Cystatin-B is a small inhibitor of cysteine proteases, and the version targeted here comes from Cypriniformes, the order of carps and minnows. The starting design, a 65-residue minibinder with three helices, sits against the target's largely hydrophobic, helical N-terminal stretch. All structures and outcomes here are computed, and none has been checked by experiment.

Target sequence: MIYYFYFFVKLFFLINPRLFRTYAMATLIGGPSAVMQATPEVQKICDEIKHHAETKAGKKFAVFVAKSFTTQVVAGTNYFIKVNVGGDEFVHLRVHKSLPHTGQKLHLESIQTLKTQQDLIEYF

Starting binder: SESLEERYRRLKSRFLREGTEEAMLRMQAANYRLVKELFRRGMDDQAEEAFANAVRAMLRVIRAQ

Predicted complex (target, then binder):
Amino acid sequence: MIYYFYFFVKLFFLINPRLFRTYAMATLIGGPSAVMQATPEVQKICDEIKHHAETKAGKKFAVFVAKSFTTQVVAGTNYFIKVNVGGDEFVHLRVHKSLPHTGQKLHLESIQTLKTQQDLIEYF
Amino acid sequence: SESLEERYRRLKSRFLREGTEEAMLRMQAANYRLVKELFRRGMDDQAEEAFANAVRAMLRVIRAQ
């Protein structure tokens, strides 16, 4: 089933390239199934913006371990990351990664503090 | 007498009910014809929505498996 889904989508990109954005927007209406476990790449993103997160939160984090994430296709990629900062304290991050031709730069756009393990990661 | 839109909706309803690859392929063919015709008529916004409609329907079934 998944194989024929991707073939179908690719045929439409040949008809009209603008449908790529339409496809990307349609995939954003994914429920919890769009949430993935953190990878070493996601942890590296977190490590690169840790100092900015500490500045925005007004405190230092001795523990900063990515647990889960989801993405949103924009001009580049928005990452929404659930990060454990020790015990049952979490923060949720919104990090923008720019397109390859602009250097794939990372920018911490927003932080939500005082989260628990039960708080679901959401788009913000 | 069945319009392209009516055919697409009927085959999508069958796909959502049955969840089979055969039903998906038939819905895809109907969607392809509908979207092409809407673009031919210059109804670009409607064509985009018709494509997105099929994408959402397929993802709903794929994610449920």

Each candidate makes one or two edits to the binder and is compared with the current lead, which at first is the starting design.

## Methionine at 28

What does Q28→M do in the binder's second helix? Predicted affinity rises. Glutamine hydrogen-bonds to the backbone of target Y4 and touches target F8. Methionine gives up that bond but nestles among target F5, F8 and F12, while neighbouring contacts rearrange. A flexible, nonpolar side chain probably suits this aromatic cluster better than an amide. This candidate becomes the current lead.

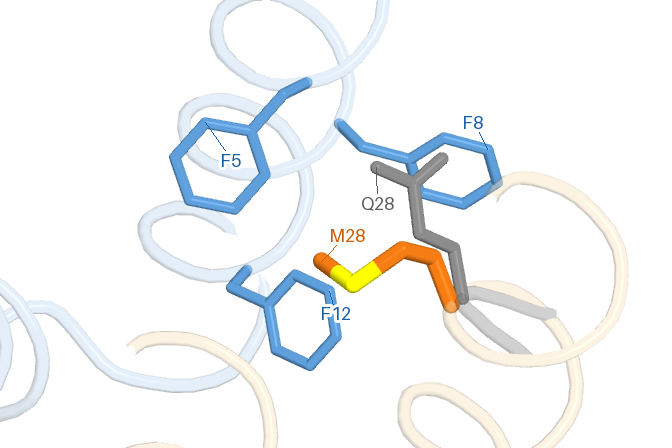
Q28→M beside target F5, F8 and F12, with the old side chain gray, the new one orange and target residues blue. Here and below, any dashes link polar atoms that lie close in one sampled model; the description keeps to bonds found in a majority of the models.

## Threonine at 13

Does S13→T, in the first helix, matter? Predicted affinity hardly moves. Serine only grazes target Q118 and threonine makes no lasting contact, so little seems to be at stake. The lead keeps serine.

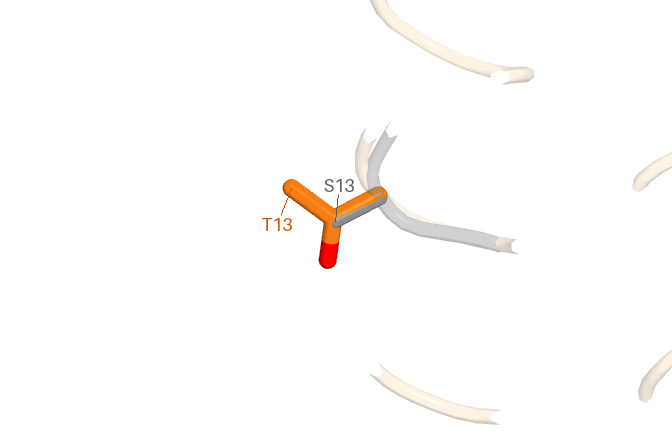
S13→T, with no target residue close enough to draw.

## Tyrosine at 20

How does T20→Y fare in the loop between the first two helices? Predicted affinity falls sharply, and the binder can no longer be placed with confidence. Threonine merely brushes target M1, so the contacts do not explain a loss this large.

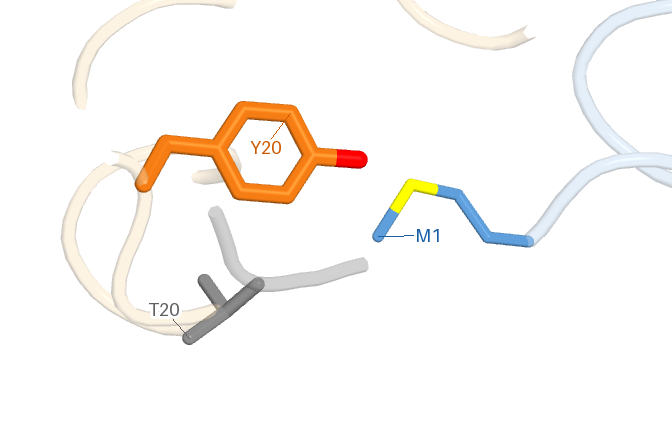
T20→Y near target M1.

## Methionine at 39

What follows from F39→M in the second helix? The edit is expected to hurt, and the pose becomes uncertain. Phenylalanine lies against target I15, N16, R18 and L19. A slimmer, floppier methionine may cover that patch less well than a flat ring.

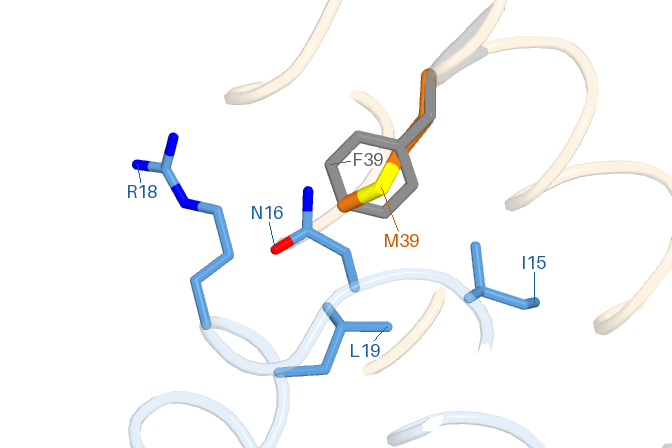
F39→M with target I15, N16, R18 and L19.

## Lysine at 32

What about Y32→K, in the same helix? Predicted affinity drops steeply, and no reliable pose emerges. Tyrosine rests on target L11, F12 and I15, all nonpolar. Lysine removes the ring and brings a charge that would likely find no partner there.

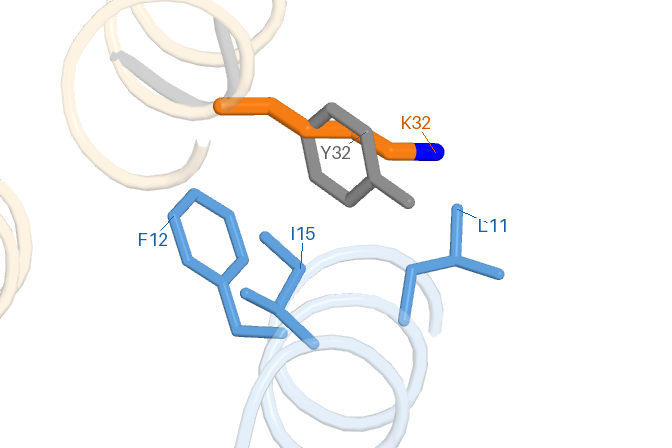
Y32→K with target L11, F12 and I15.

## Phenylalanine at 32

And Y32→F? Predicted affinity stays about level. Phenylalanine meets the same target residues as tyrosine, which suggests that the ring matters and the hydroxyl is dispensable. Elsewhere, binder S13 gains a hydrogen bond to target Q118, while binder R56 approaches the like-charged target K115. The lead keeps tyrosine.

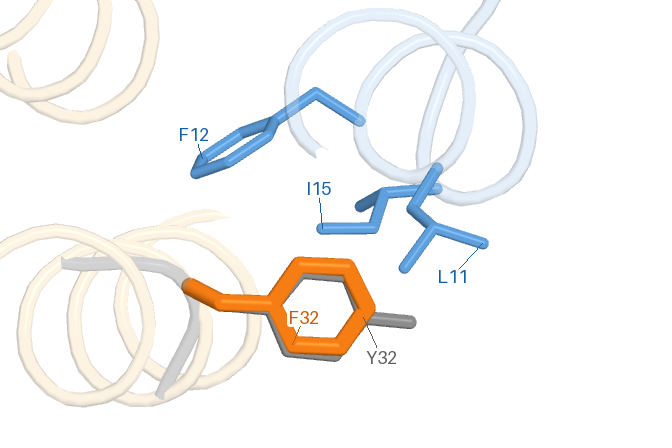
Y32→F against target L11, F12 and I15.

## Arginine at 36, tryptophan at 51

How do K36→R and F51→W work together? The pair is expected to hurt badly and leaves the pose in doubt. In the second helix, K36 only skims target I15. In the third, F51 sits among target F12, L19, T22 and Y23. Tryptophan could be too large for that space, but neither edit is tested alone.

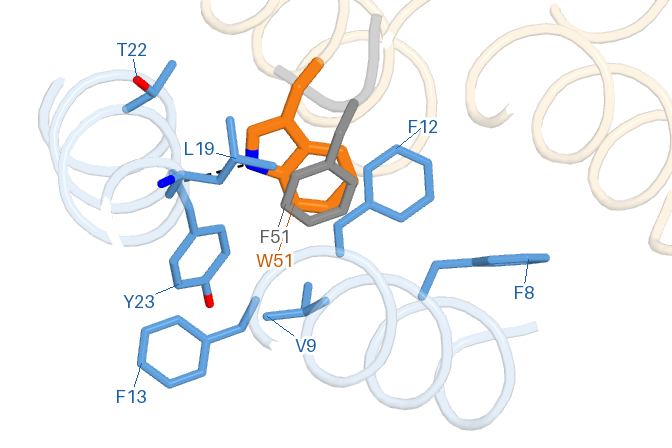
F51→W amid target F8, V9, F12, F13, L19, T22 and Y23.

## Tryptophan at 21

What does E21→W bring to the start of the second helix? Predicted affinity falls. Glutamate touches target M1 and Y4 and hydrogen-bonds to the M1 backbone. Tryptophan keeps only Y4, and binder M24 loses target M1 as well. The bulky ring may disturb the packing nearby.

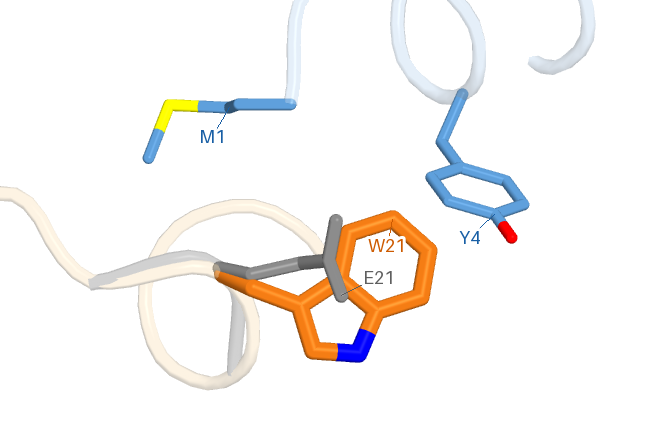
E21→W near target M1 and Y4.

## Aspartate at 53, methionine at 62

What happens with N53→D and I62→M, both in the third helix? Together they are expected to help. N53 has no steady partner, whereas aspartate forms a salt bridge with target K115, though it also lies near the negative target D119. Methionine touches target I2, just as isoleucine does. Binder R56 now reaches target I29 and Q112, and sits near the like-charged K115.

The salt bridge is a plausible source of the gain, but the two edits cannot be separated. Both enter the current lead.

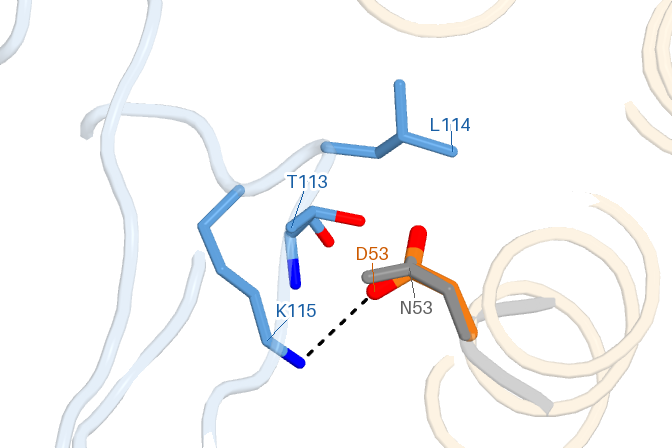
N53→D with target T113, L114 and K115.

## Tyrosines at 9 and 17

How does the first helix take R9→Y with R17→Y? Predicted affinity plunges, and the pose shifts. R9 forms a salt bridge with target E89 and lies against target L114 and T116, while R17 touches target Q118. Afterwards, Y9 just grazes target Q72 and Y17 has no steady partner. Binder E5 also loses its salt bridge to target K59. Broken charge pairing is a likely cause, though the blame cannot be divided between the edits.

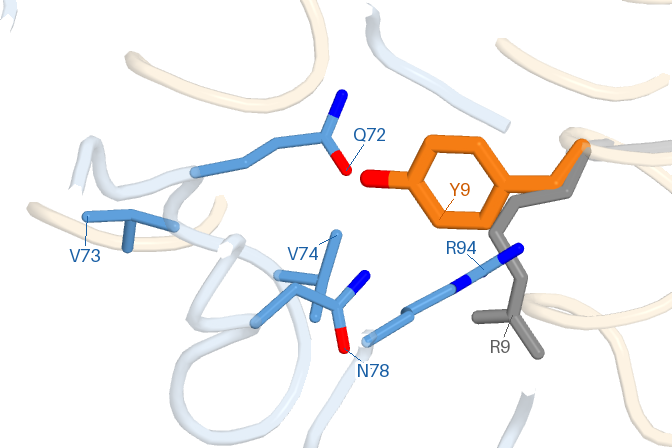
R9→Y with target Q72, V73, V74, N78 and R94.

## Histidine at 17

What does R17→H do alone? It lowers predicted affinity. Arginine's packing against target Q118 gives way to a hydrogen bond from the binder's backbone to that residue. The longer side chain may offer more useful contact, although the evidence is thin.

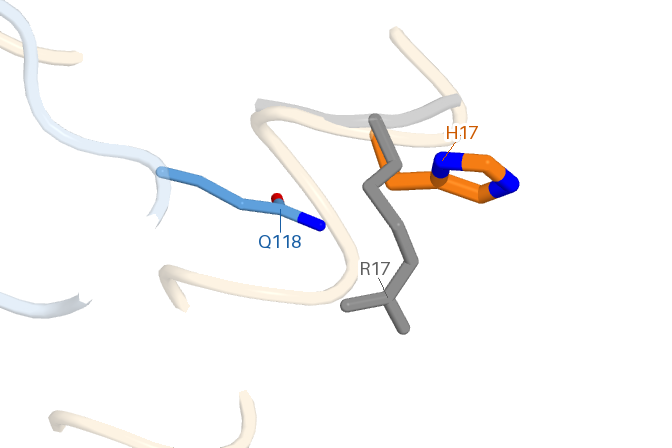
R17→H beside target Q118.

## Isoleucine at 5

Where does E5→I, early in the first helix, lead? Predicted affinity declines, and the binder shifts. Glutamate pairs with target K59 and touches target L114, despite lying near the negative target E89. Isoleucine holds neither contact. Binder Y8 also loses L114, and binder R9 loses its salt bridge to E89, so the acid may help position this whole end of the helix.

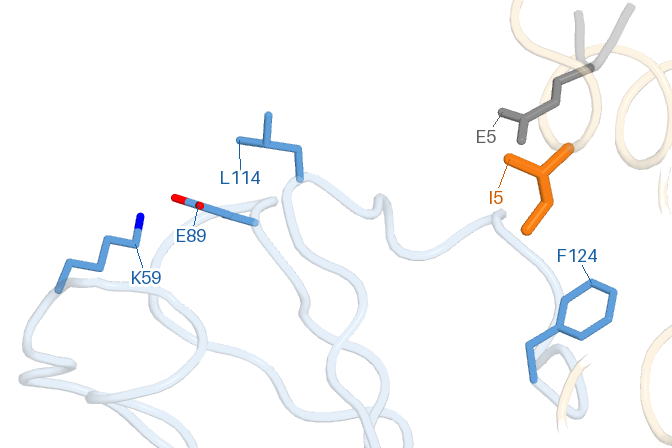
E5→I with target K59, E89, L114 and F124.

## Arginine at 5

What if the charge is reversed, with E5→R? This too is expected to hurt. Arginine still touches target L114 but cannot pair with the positive target K59. Both replacements lose that salt bridge, which points to the negative charge as the useful feature.

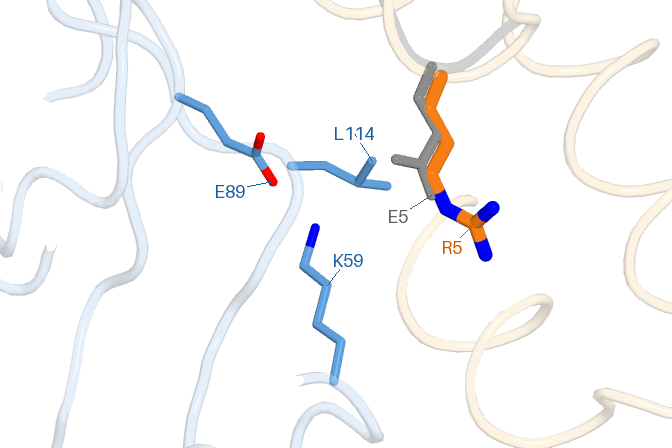
E5→R with target K59, E89 and L114.

## Tryptophan at 24, threonine at 48

What comes of combining M24→W and E48→T? Predicted affinity falls a long way. In the second helix, tryptophan adds target F8 to methionine's contacts with target M1, Y4 and F5, but binder L25, M28 and M58 lose target F8, F5 and M1, respectively. In the third helix, threonine still touches target R18 and L19, but lacks glutamate's salt bridge to R18 and hydrogen bond to target T22. Crowding, lost polar bonds or both could be responsible.

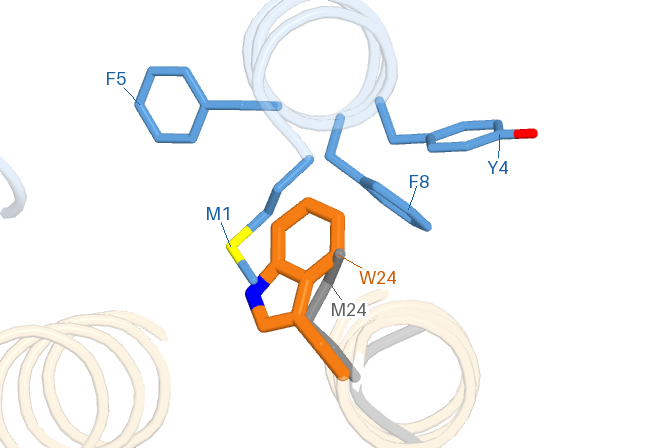
M24→W among target M1, Y4, F5 and F8.

## Leucine at 60

How does R60→L play out late in the third helix? Predicted affinity goes down. Arginine spans target P32 and L120, while leucine reaches only P32. Length seems to count for more than hydrophobicity here.

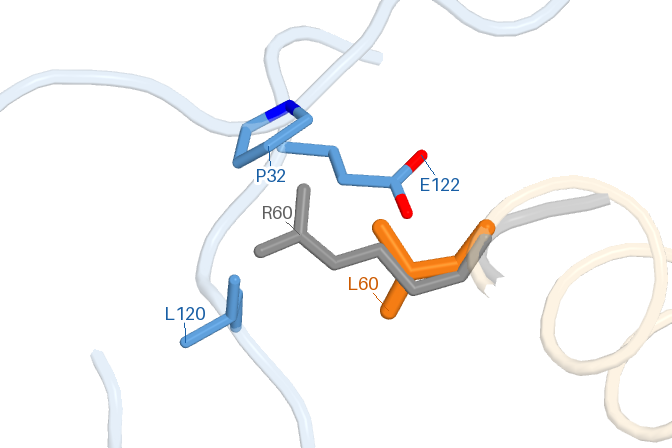
R60→L with target P32, L120 and E122.

## Lysine at 9

What is the effect of R9→K, which keeps the charge? The edit is expected to hurt. Lysine retains none of arginine's contacts with target E89, L114 and T116. The salt bridge from binder E5 to target K59 goes too, as does the contact between binder S13 and T116. Charge alone appears insufficient, perhaps because arginine's reach and broad, flat tip matter.

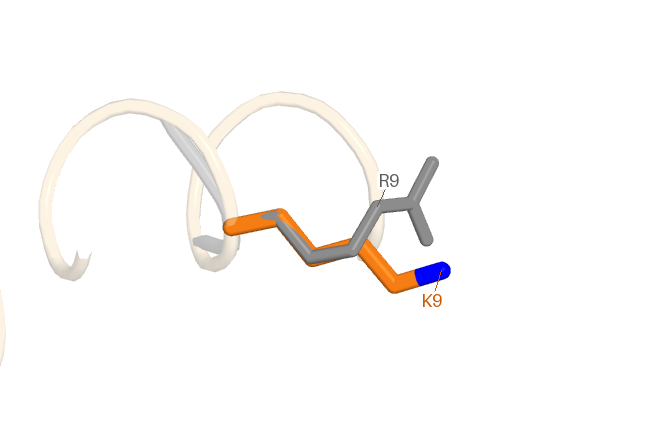
R9→K, with no target residue near enough to draw.

## Arginine at 21

What does E21→R do? Predicted affinity rises. Like tryptophan, arginine keeps target Y4 and gives up target M1, including the backbone hydrogen bond, so that bond appears inessential. This time binder M24 stays on M1. Arginine can interact favorably with aromatic rings, but the contacts alone do not explain the gain. The edit joins the current lead.

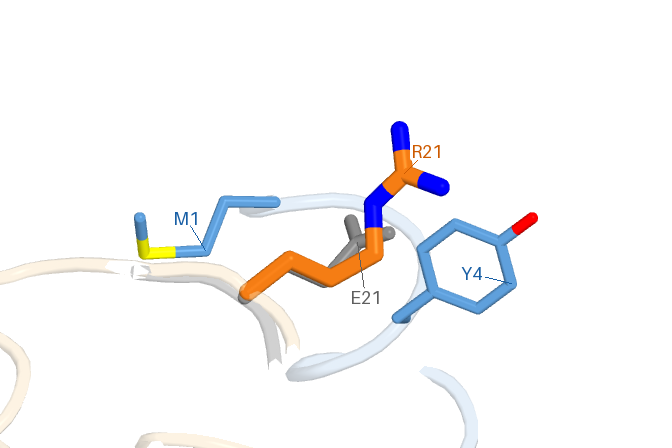
E21→R near target M1 and Y4.

## Isoleucine at 52

How does A52→I fare in the middle of the third helix? Predicted affinity drops substantially. Alanine scarcely reaches target T22 and A26, whereas isoleucine presses against both. A few contacts appear elsewhere, but binder K36 loses target I15, binder F51 loses target F13, and binder E49 loses its hydrogen bond to the backbone of target T113. The branched side chain may act as a wedge in a tight space.

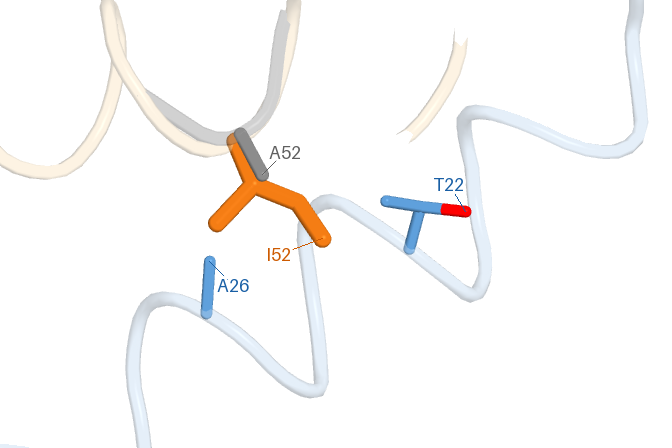
A52→I against target T22 and A26.

## What the target wants

The best design overall carries E21→R, Q28→M, N53→D and I62→M. Its predicted affinity is far higher than at the start, and its interface is modelled with confidence.

Final binder: SESLEERYRRLKSRFLREGTREAMLRMMAANYRLVKELFRRGMDDQAEEAFADAVRAMLRVMRAQ

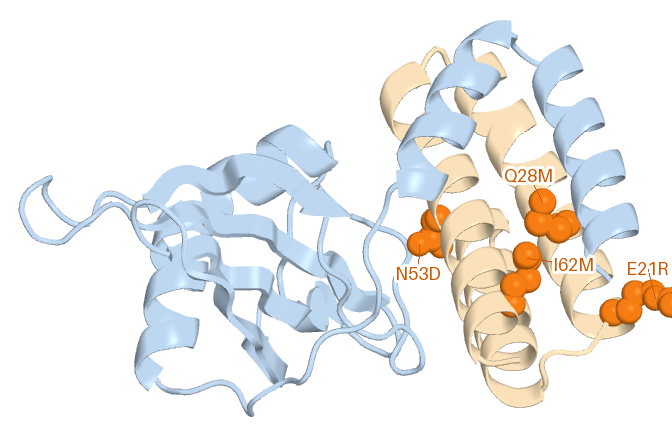
The final complex, with the target pale blue, the binder pale orange and the changed side chains as orange spheres.

The predictions favor a close-fitting nonpolar face against the target's N-terminal stretch. On the binder, that means methionine at 28 among target F5, F8 and F12, tyrosine or phenylalanine at 32, and phenylalanine at 39. Binder M24 and F51 also sit in this core, though each is changed only alongside another edit.

Around the core, the predictions favor matched charges and long side chains. Binder E5 pairs with target K59, and binder R9 with target E89. The pairings of binder E48 with target R18 and binder D53 with target K115 look useful, but are not tested alone. Arginine is the preferred residue among those tried at binder positions 17, 21 and 60.

The predictions argue against a charge at binder position 32, a large ring at 20 or 21, and added bulk at 52. They also disfavor giving up the acid at 5 or the arginine at 9, even for lysine.